Reading a two-helix binder against a gene transfer agent protein

The target is a gene transfer agent family protein from Hyphomicrobiales, possibly a single domain of it. Gene transfer agents are phage-like particles that carry DNA between bacterial cells. The binder is a 77-residue minibinder that meets the target with two helices.

Target sequence: MTAIKSPVHRAFFGDKDYDFSLAPELIDELERLTGCGVGKLCKRFFAGDFGFREVLNIIRLGLIGGGETPKAAASLVAAYGERRPIMETYPLAVAILETLALGKATNTEEEG

Starting binder: SLEEKAARVETRIDFIERLMRFIRRQIREIRESGDDSEPAANRIKSLESNLKFLVRRYKILMRLLERYRRRIAEEQQ

Here is the predicted structure of the unmutated complex.
């Protein structure tokens, strides 16, 4: 276990409940994959501006941070995320980013 | 302006309502299909998990909109 735990979102995804968390190294990877700083990414996602692969990468990396191996996380996303309508998977991605940004559910929609 | 902030919140609420309607429709279609398999049950659980998050966010946005509308009414006095 690392010295400090990142905030965790727990949700049913595919076949059971999973923990989703974005530790610092996973945030670095997310920024590389999206080409977008995580603060800007959160702002975009909270406003409904998202990409198909961005949604899936957030979920996959969240699973890794929640304790799944990279191979298991990729398999789960392939099985339960990749072929679903994006409006079905997008809310989960938002929840993961909200937890990262604020540590818990708050009024994240306030302009400012 | 407060009116512009309220309008943006209304737009976000509208988007969330559309997502919730979509998810509720997906759940209904699975239930009406008669498919009692474990994969179908698990899909409903995933949809319900995401719906729960959306309902929470919807309530937060509705409270924010109420605050803006109250402040606008106070400015008109």
């Amino acid at each position: 276990m690392t010295a400090i735990k990142s905030p965790v979102h727990r949700a049913f995804f595919g076949d059971k409940d999973y923990d989703f968390s974005l530790a610092p190294e996973l945030i670095d990877e997310l920024e590389r994959l999206t080409g977008c700083g995580v603060g800007k990414l959160c702002k975009r996602f909270f406003a409904g501006d998202f990409g198909f692969r961005e949604v899936l990468n957030i979920i996959r990396l969240g699973l890794i941070g929640g304790g799944e191996t990279p191979k298991a996380a990729a398999s789960l996303v392939a099985a339960y995320g990749e072929r679903r309508p994006i409006m079905e998977t997008y809310p989960l991605a938002v929840a993961i980013l909200e937890t990262l940004a604020l540590g818990k559910a708050t009024n994240t929609e306030e302009e400012g | 302006s407060l009116e512009e902030k309220a309008a943006r919140v209304e737009t976000r609420i509208d988007f969330i309502e559309r997502l919730m309607r979509f998810i509720r429709r997906q759940i209904r279609e699975i239930r009406e299909s008669g498919d009692d398999s474990e994969p179908a049950a698990n899909r409903i659980k995933s949809l319900e998990s995401n719906l729960k998050f959306l309902v929470r966010r919807y309530k937060i946005l509705m409270r924010l909109l109420e605050r803006y509308r109250r402040r606008i009414a106070e400015e008109q006095q």

The site on the target is mixed. Phe12 and Gly14 lie at one edge. In the middle, Arg84 and Pro85 lead into a helix carrying Met87, Glu88, Tyr90 and Pro91. Further along are Phe46, Val94 and Glu98, then an acidic loop, Glu109 to Glu111. A binder therefore faces greasy, aromatic and charged patches side by side.

All the structures and binding verdicts here are computed, not measured, so whether any of these designs really binds is unknown. Each candidate below is one edit to the template, the best design so far, which at first is the starting binder.

1. Problem: Leu61 sits in the binder's helix 2 and has no steady contact with the target. How does Leu61→Ile look for binding?
Solution: Unremarkable, with predicted binding unchanged, so the template stays as it is. Ile61 has no steady contact either. Nearby, the binder's Arg57 now packs against the target's Phe46 and Val94, but this brings no predicted gain. The swap exchanges one greasy side chain for another of the same size, which probably explains the quiet result.

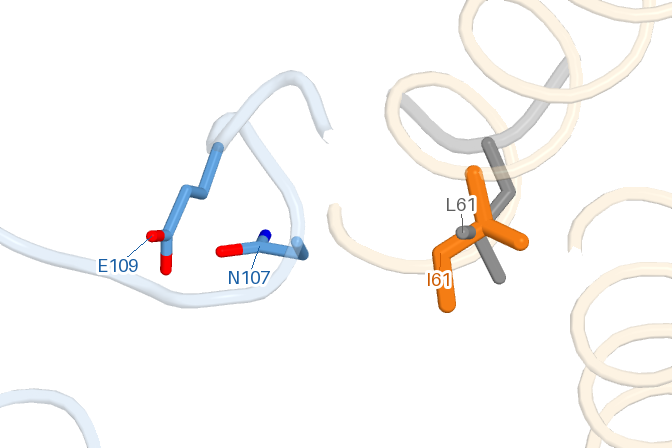
Leu61→Ile close up, with the old side chain in gray, the new one in orange and the target's Asn107 and Glu109 in blue. Only one of the repeated predictions is pictured each time, with dashes for its possible hydrogen bonds; the text follows the consensus of the predictions, so the two can differ.

2. Problem: Leu64, further along helix 2, makes only slight contact with the target's Glu110. Is Leu64→Tyr harmful or helpful to the complex with the target?
Solution: Neither; it is predicted to be roughly neutral, and the template is kept. Tyr64 makes an equally slight contact, now with Glu111, while the binder's Phe22 stops packing on Glu88. A larger aromatic ring seems to find little to hold at this edge.

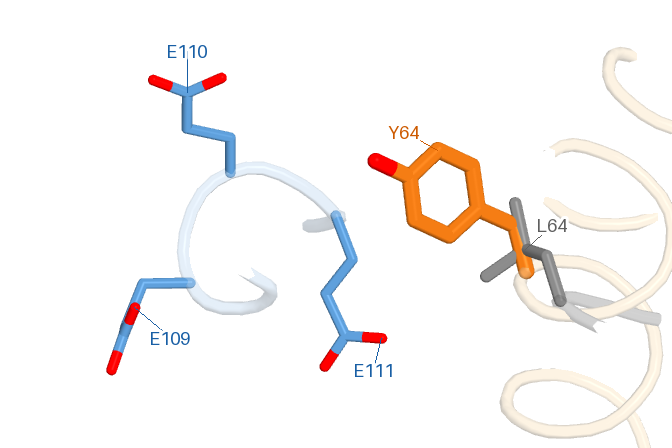
Leu64→Tyr beside the target's Glu109, Glu110 and Glu111.

3. Problem: Ser46, in helix 2, uses its side chain to hydrogen-bond to the backbone of the target's Gly14. Could you say whether Ser46→Leu is a favourable change for binding the target?
Solution: No, unfavourable, and by a large predicted margin, so Ser46 stays. With Leu46 the model no longer settles on a dependable placement, and there are no new contacts to interpret. A likely reason is that leucine is bulkier and its side chain cannot form the hydrogen bond that serine makes.

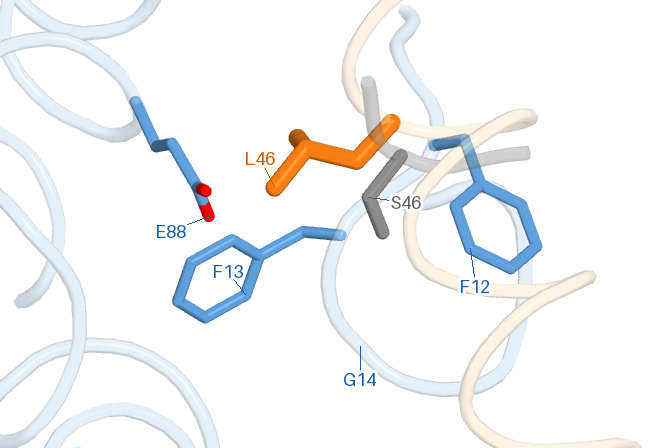
Ser46→Leu near the target's Phe12, Phe13, Gly14 and Glu88.

4. Problem: Arg43 in helix 2 has divided loyalties. It forms a salt bridge with the target's Glu88, but it also packs against Arg84, which carries the same positive charge. How does Arg43→His look for binding?
Solution: Promising: predicted binding improves, and His43 joins the template. The histidine still packs on Arg84 and is modelled hydrogen-bonding to both Arg84 and Glu88. Histidine usually carries less positive charge than arginine, so the gain may come from easing the repulsion while keeping a polar link to Glu88.

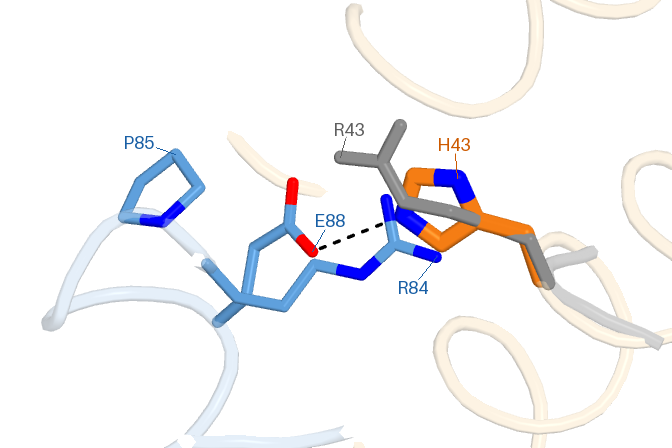
Arg43→His with the target's Arg84, Pro85 and Glu88.

5. Problem: Phe15 in helix 1 packs against the target's Gly48, Met87 and Tyr90. Is Phe15→Gly harmful or helpful to the complex with the target?
Solution: Neither; the prediction is roughly neutral, and the template keeps Phe15. Gly15 has no side chain to offer and makes no steady contact. Losing an aromatic ring from a greasy patch would normally be expected to cost something, and the contacts do not explain why it doesn't here.

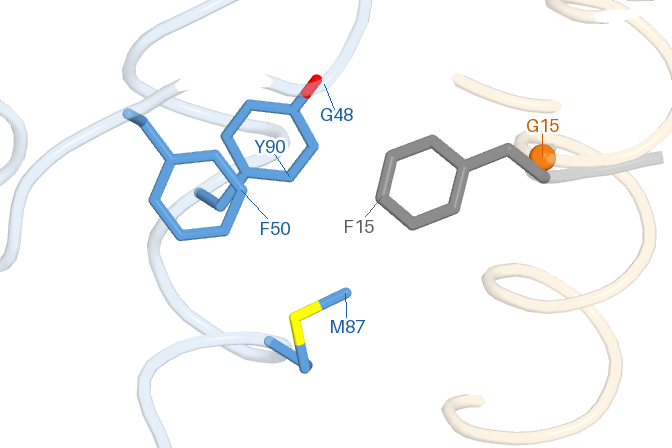
Phe15→Gly facing the target's Gly48, Phe50, Met87 and Tyr90.

6. Problem: Arg12, near the start of helix 1, lightly touches the target's Phe46, Ala47 and Glu111 in the current template. Could you say whether Arg12→Lys is a favourable change for binding the target?
Solution: Neutral in the prediction, neither favourable nor harmful, so Arg12 remains. Lys12 keeps only a light touch on Phe46. Both side chains are long and positively charged, so the acidic loop nearby still faces the same kind of charge, which may be why so little changes.

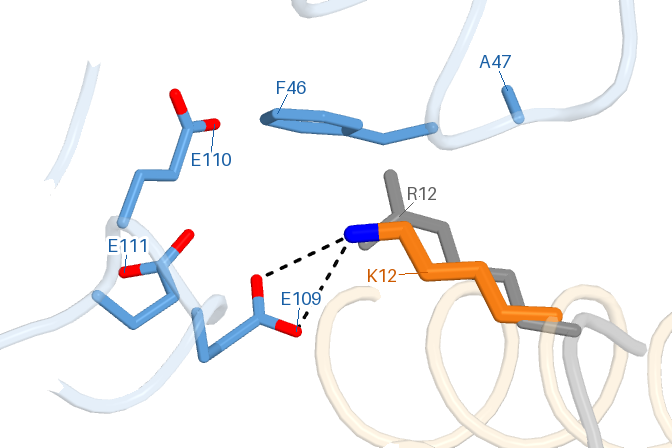
Arg12→Lys near the target's Phe46, Ala47, Glu109, Glu110 and Glu111.

7. Problem: Leu19 sits one helical turn beyond Phe15 in helix 1 and packs against the target's Met87 and Tyr90. How does Leu19→Asp look for binding?
Solution: Unremarkable, with predicted binding unchanged; the template keeps Leu19. Asp19 still packs on Met87 but loses Tyr90, while the binder's Phe15 picks up Phe50. Swapping a greasy side chain for a charged one might be expected to hurt, but aspartate is short, and that may make it easier to accommodate.

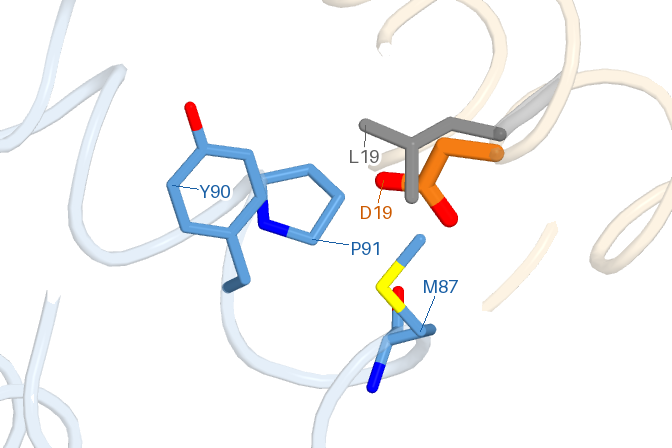
Leu19→Asp with the target's Met87, Tyr90 and Pro91.

8. Problem: Asn50 in helix 2 does two jobs: its side chain hydrogen-bonds to the backbone of the target's Glu88, and it packs on Pro91. Is Asn50→His harmful or helpful to the complex with the target?
Solution: Harmful, with a large predicted loss, so Asn50 stays. His50 gives up both contacts and packs on Leu92 instead. Histidine is polar too, but its larger ring apparently does not take over asparagine's role.

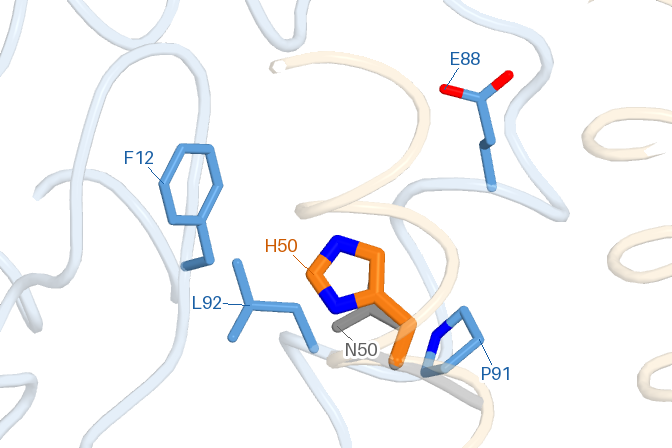
Asn50→His near the target's Phe12, Glu88, Pro91 and Leu92.

9. Problem: Lys45 in helix 2 packs along the target's Phe12. I'm sorry to bother you, but could you say whether Lys45→Arg is a favourable change for binding the target?
Solution: Neutral by prediction, neither favourable nor harmful, and the template keeps Lys45. Arg45 packs on the same phenylalanine. The two side chains share a positive charge and a long reach, so either seems able to cover the ring.

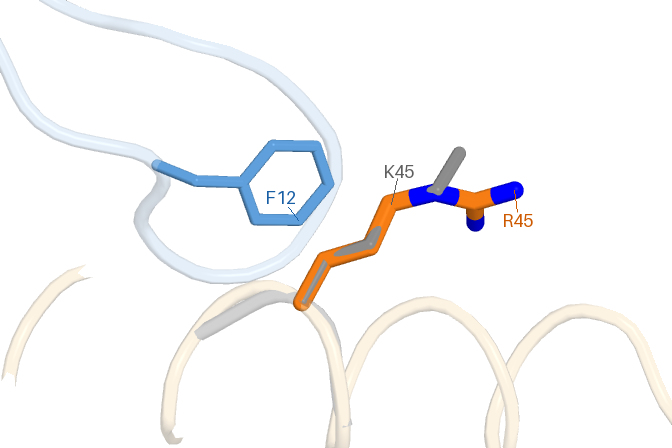
Lys45→Arg against the target's Phe12.

10. Problem: Back to Leu19 in helix 1, still packed on the target's Met87 and Tyr90. How does Leu19→Lys look for binding?
Solution: Poor; predicted binding deteriorates badly, and Leu19 is retained. The model finds no dependable placement for the complex with Lys19. Since the shorter, negatively charged Asp19 was tolerated, charge alone is not the obstacle. Lysine's length, its positive charge, or both may be at fault.

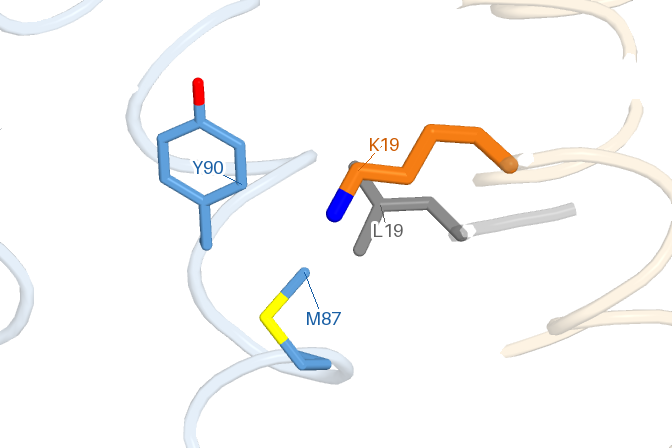
Leu19→Lys with the target's Met87 and Tyr90.

11. Problem: Gln26, further along helix 1, only grazes the target's Glu88. Is Gln26→Arg harmful or helpful to the complex with the target?
Solution: Helpful: predicted binding improves, and Arg26 joins His43 in the template. The new side chain forms a salt bridge with Glu88. Replacing a neutral residue with a positive one beside a negative one is the probable source of the gain.

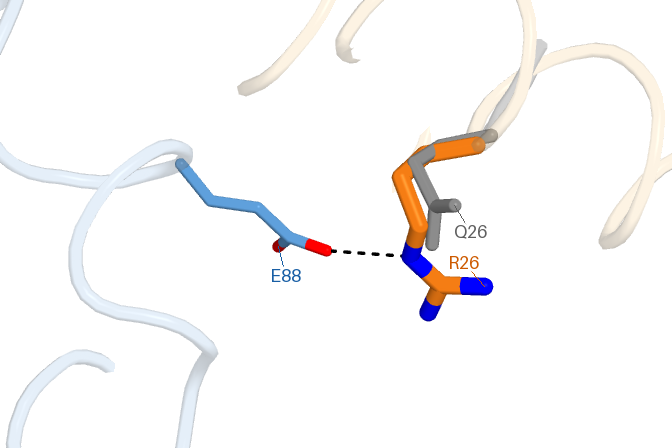
Gln26→Arg reaching towards the target's Glu88.

12. Problem: Arg26 now holds that salt bridge with the target's Glu88. Could you say whether Arg26→Tyr is a favourable change for binding the target?
Solution: No, unfavourable, with a large predicted loss, so Arg26 stays. Tyr26 does hydrogen-bond to Glu88 and pack on it and on Pro85, but the whole pose shifts. Phe15 and Leu19 of the binder lose Met87, and Phe22 loses Glu88, though Phe15 gains Phe46 and Ile23 gains Pro91. Tyrosine lacks the positive charge that pairs with Glu88, which may be part of the problem.

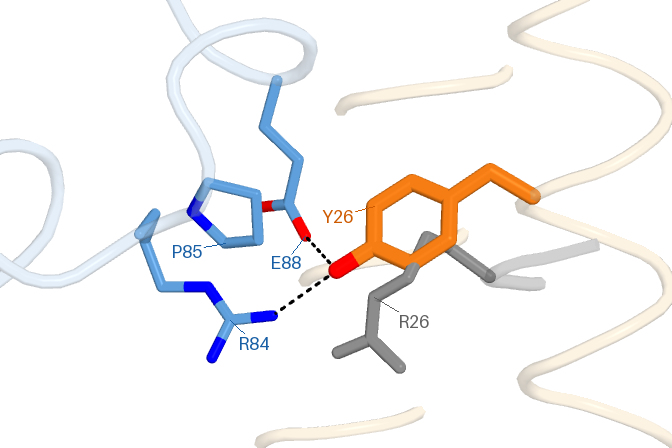
Arg26→Tyr near the target's Arg84, Pro85 and Glu88.

13. Problem: Leu54 in helix 2 packs against the target's Pro91. How does Leu54→Ser look for binding?
Solution: Poor; predicted binding deteriorates, and Leu54 is kept. Ser54 scarcely reaches Pro91. Elsewhere the binder's Ile23 loses Glu88, while Phe53 gains the target's His9. The simplest reading is that a small polar side chain cannot replace leucine's greasy contact with the proline.

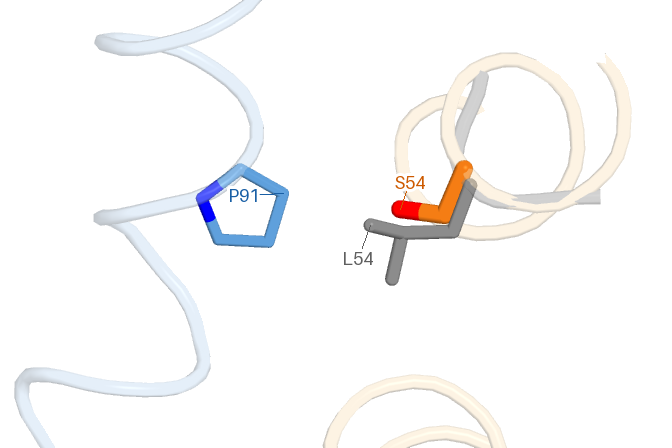
Leu54→Ser facing the target's Pro91.

14. Problem: Arg71 lies towards the far end of helix 2, without steady contact with the target. Is Arg71→Lys harmful or helpful to the complex with the target?
Solution: Neither; it is predicted to be roughly neutral, and the template is unchanged. Lys71 makes no steady contact either. With the charge kept and nothing to lose at the interface, little difference would be expected.

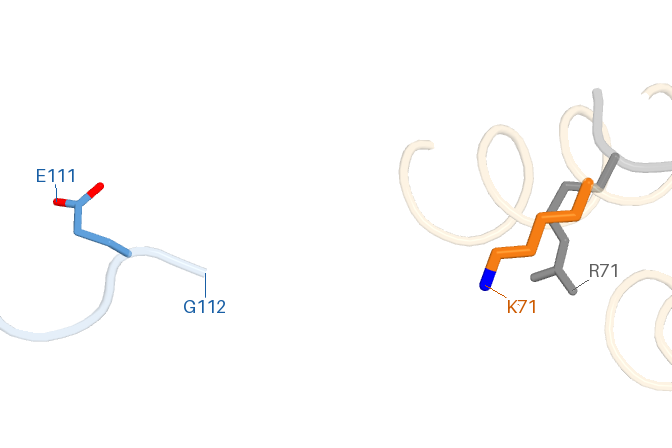
Arg71→Lys near the target's Glu111 and Gly112.

15. Problem: In the current template, which carries His43 and Arg26, Leu19 packs on the target's Met87, Tyr90 and Pro91. Could you say whether Leu19→Ser is a favourable change for binding the target?
Solution: Yes, favourable: predicted binding improves, and Ser19 joins the template. Ser19 hydrogen-bonds to Tyr90 and packs on it, giving up Met87 and Pro91. Around it, the binder's Arg12 forms a salt bridge with Glu110, Phe15 reaches Phe50 and Phe53 reaches Pro91, while Ile23 loses Glu88. A small polar side chain beside tyrosine's hydroxyl seems to suit this spot.

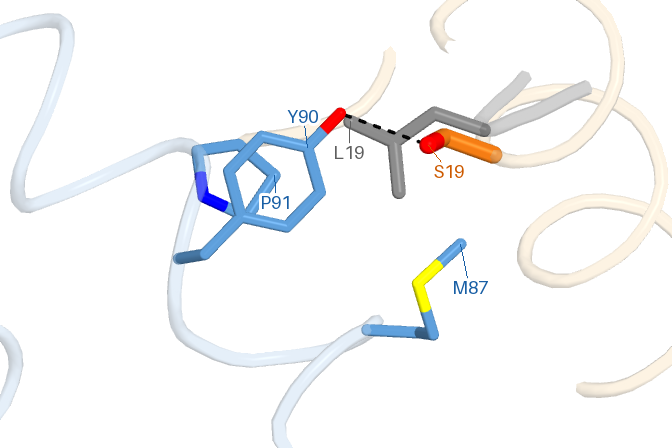
Leu19→Ser with the target's Met87, Tyr90 and Pro91.

16. Problem: Arg71 again, still without steady contact with the target. How does Arg71→Leu look for binding?
Solution: Unremarkable, with predicted binding unchanged; Arg71 stays. Leu71 has no steady contact, and the salt bridge between the binder's Arg12 and Glu110 disappears from the model. Even removing the charge at position 71 makes no clear difference, as might be expected of a residue away from the interface.

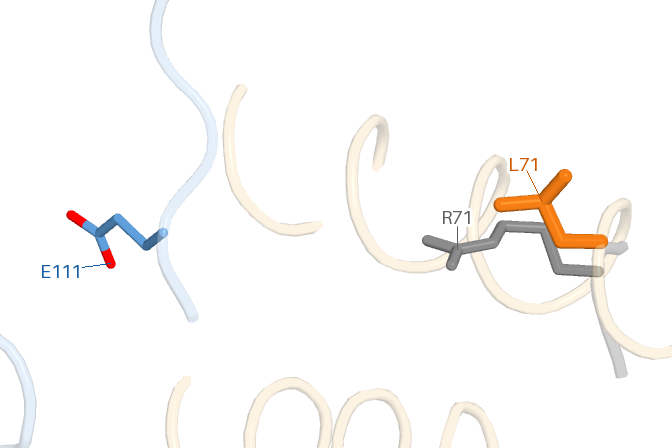
Arg71→Leu near the target's Glu111.

17. Problem: Tyr58 in helix 2 also lacks steady contact with the target. Is Tyr58→Lys harmful or helpful to the complex with the target?
Solution: Neither; the prediction is roughly neutral, and Tyr58 is kept. Lys58 touches nothing steadily, and the binder's Ile60 loses its packing on Asn107. That lost contact appears to matter little to the overall prediction.

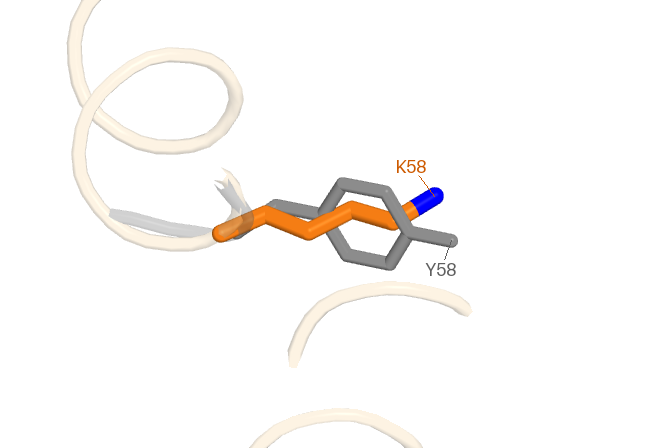
Tyr58→Lys, with no target residue close enough to be drawn.

The best design overall is therefore the template after Leu19→Ser. It differs from the starting binder by three edits, Arg43→His, Gln26→Arg and Leu19→Ser, and its predicted binding is far better than the start's.

Final binder: SLEEKAARVETRIDFIERSMRFIRRRIREIRESGDDSEPAANHIKSLESNLKFLVRRYKILMRLLERYRRRIAEEQQ

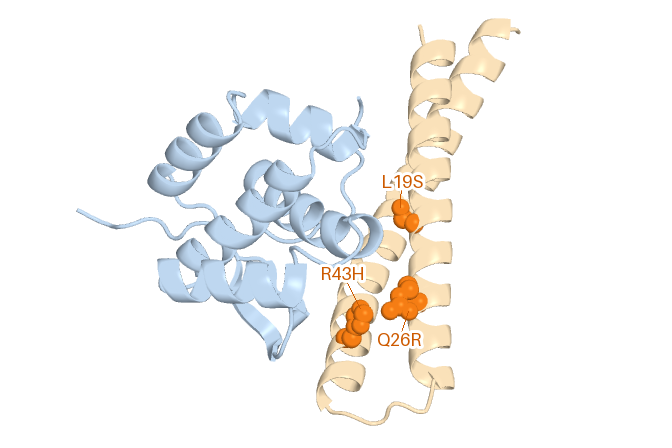
The whole final complex, with the target in pale blue, the binder in pale orange and the side chains that differ from the start as orange spheres.

What this target wants from a binder

The predictions favor a binder that answers each patch of the site in kind. The target's Glu88 is the clearest anchor. At binder position 26 it favors arginine, whose positive charge pairs with it; neutral glutamine does less well, and tyrosine does much worse despite touching the same residue. At position 43, between Glu88 and Arg84, histidine is preferred to a fully charged arginine.

Two positions in helix 2 call for modest polar side chains that hydrogen-bond to the target's backbone: serine at 46, facing Gly14, and asparagine at 50, facing Glu88. Leucine at 46 and histidine at 50 are both predicted to be costly. Position 54 needs a greasy side chain against Pro91, and serine there is a step down.

Position 19, beside Tyr90, favors small and polar. Serine is the best choice seen, leucine and aspartate are workable, and lysine is to be avoided. One caution is that serine was tried after Arg26 was in place, while aspartate and lysine were tried before, so the comparison is not perfectly even.

Some positions are more forgiving. Lysine or arginine serves at 45 against Phe12, and either serves at 12 near the acidic loop. Phe15 makes many contacts, yet glycine there carries no predicted cost, so a long contact list does not prove that a residue matters. The edits tried at 58, 61, 64 and 71, at or beyond the edge of the interface, change little, which makes these poor places to look for gains.

Other modelled contacts, such as Phe53 on Val94 and Arg57 with Glu98, look sensible but were never varied here, so their importance remains open.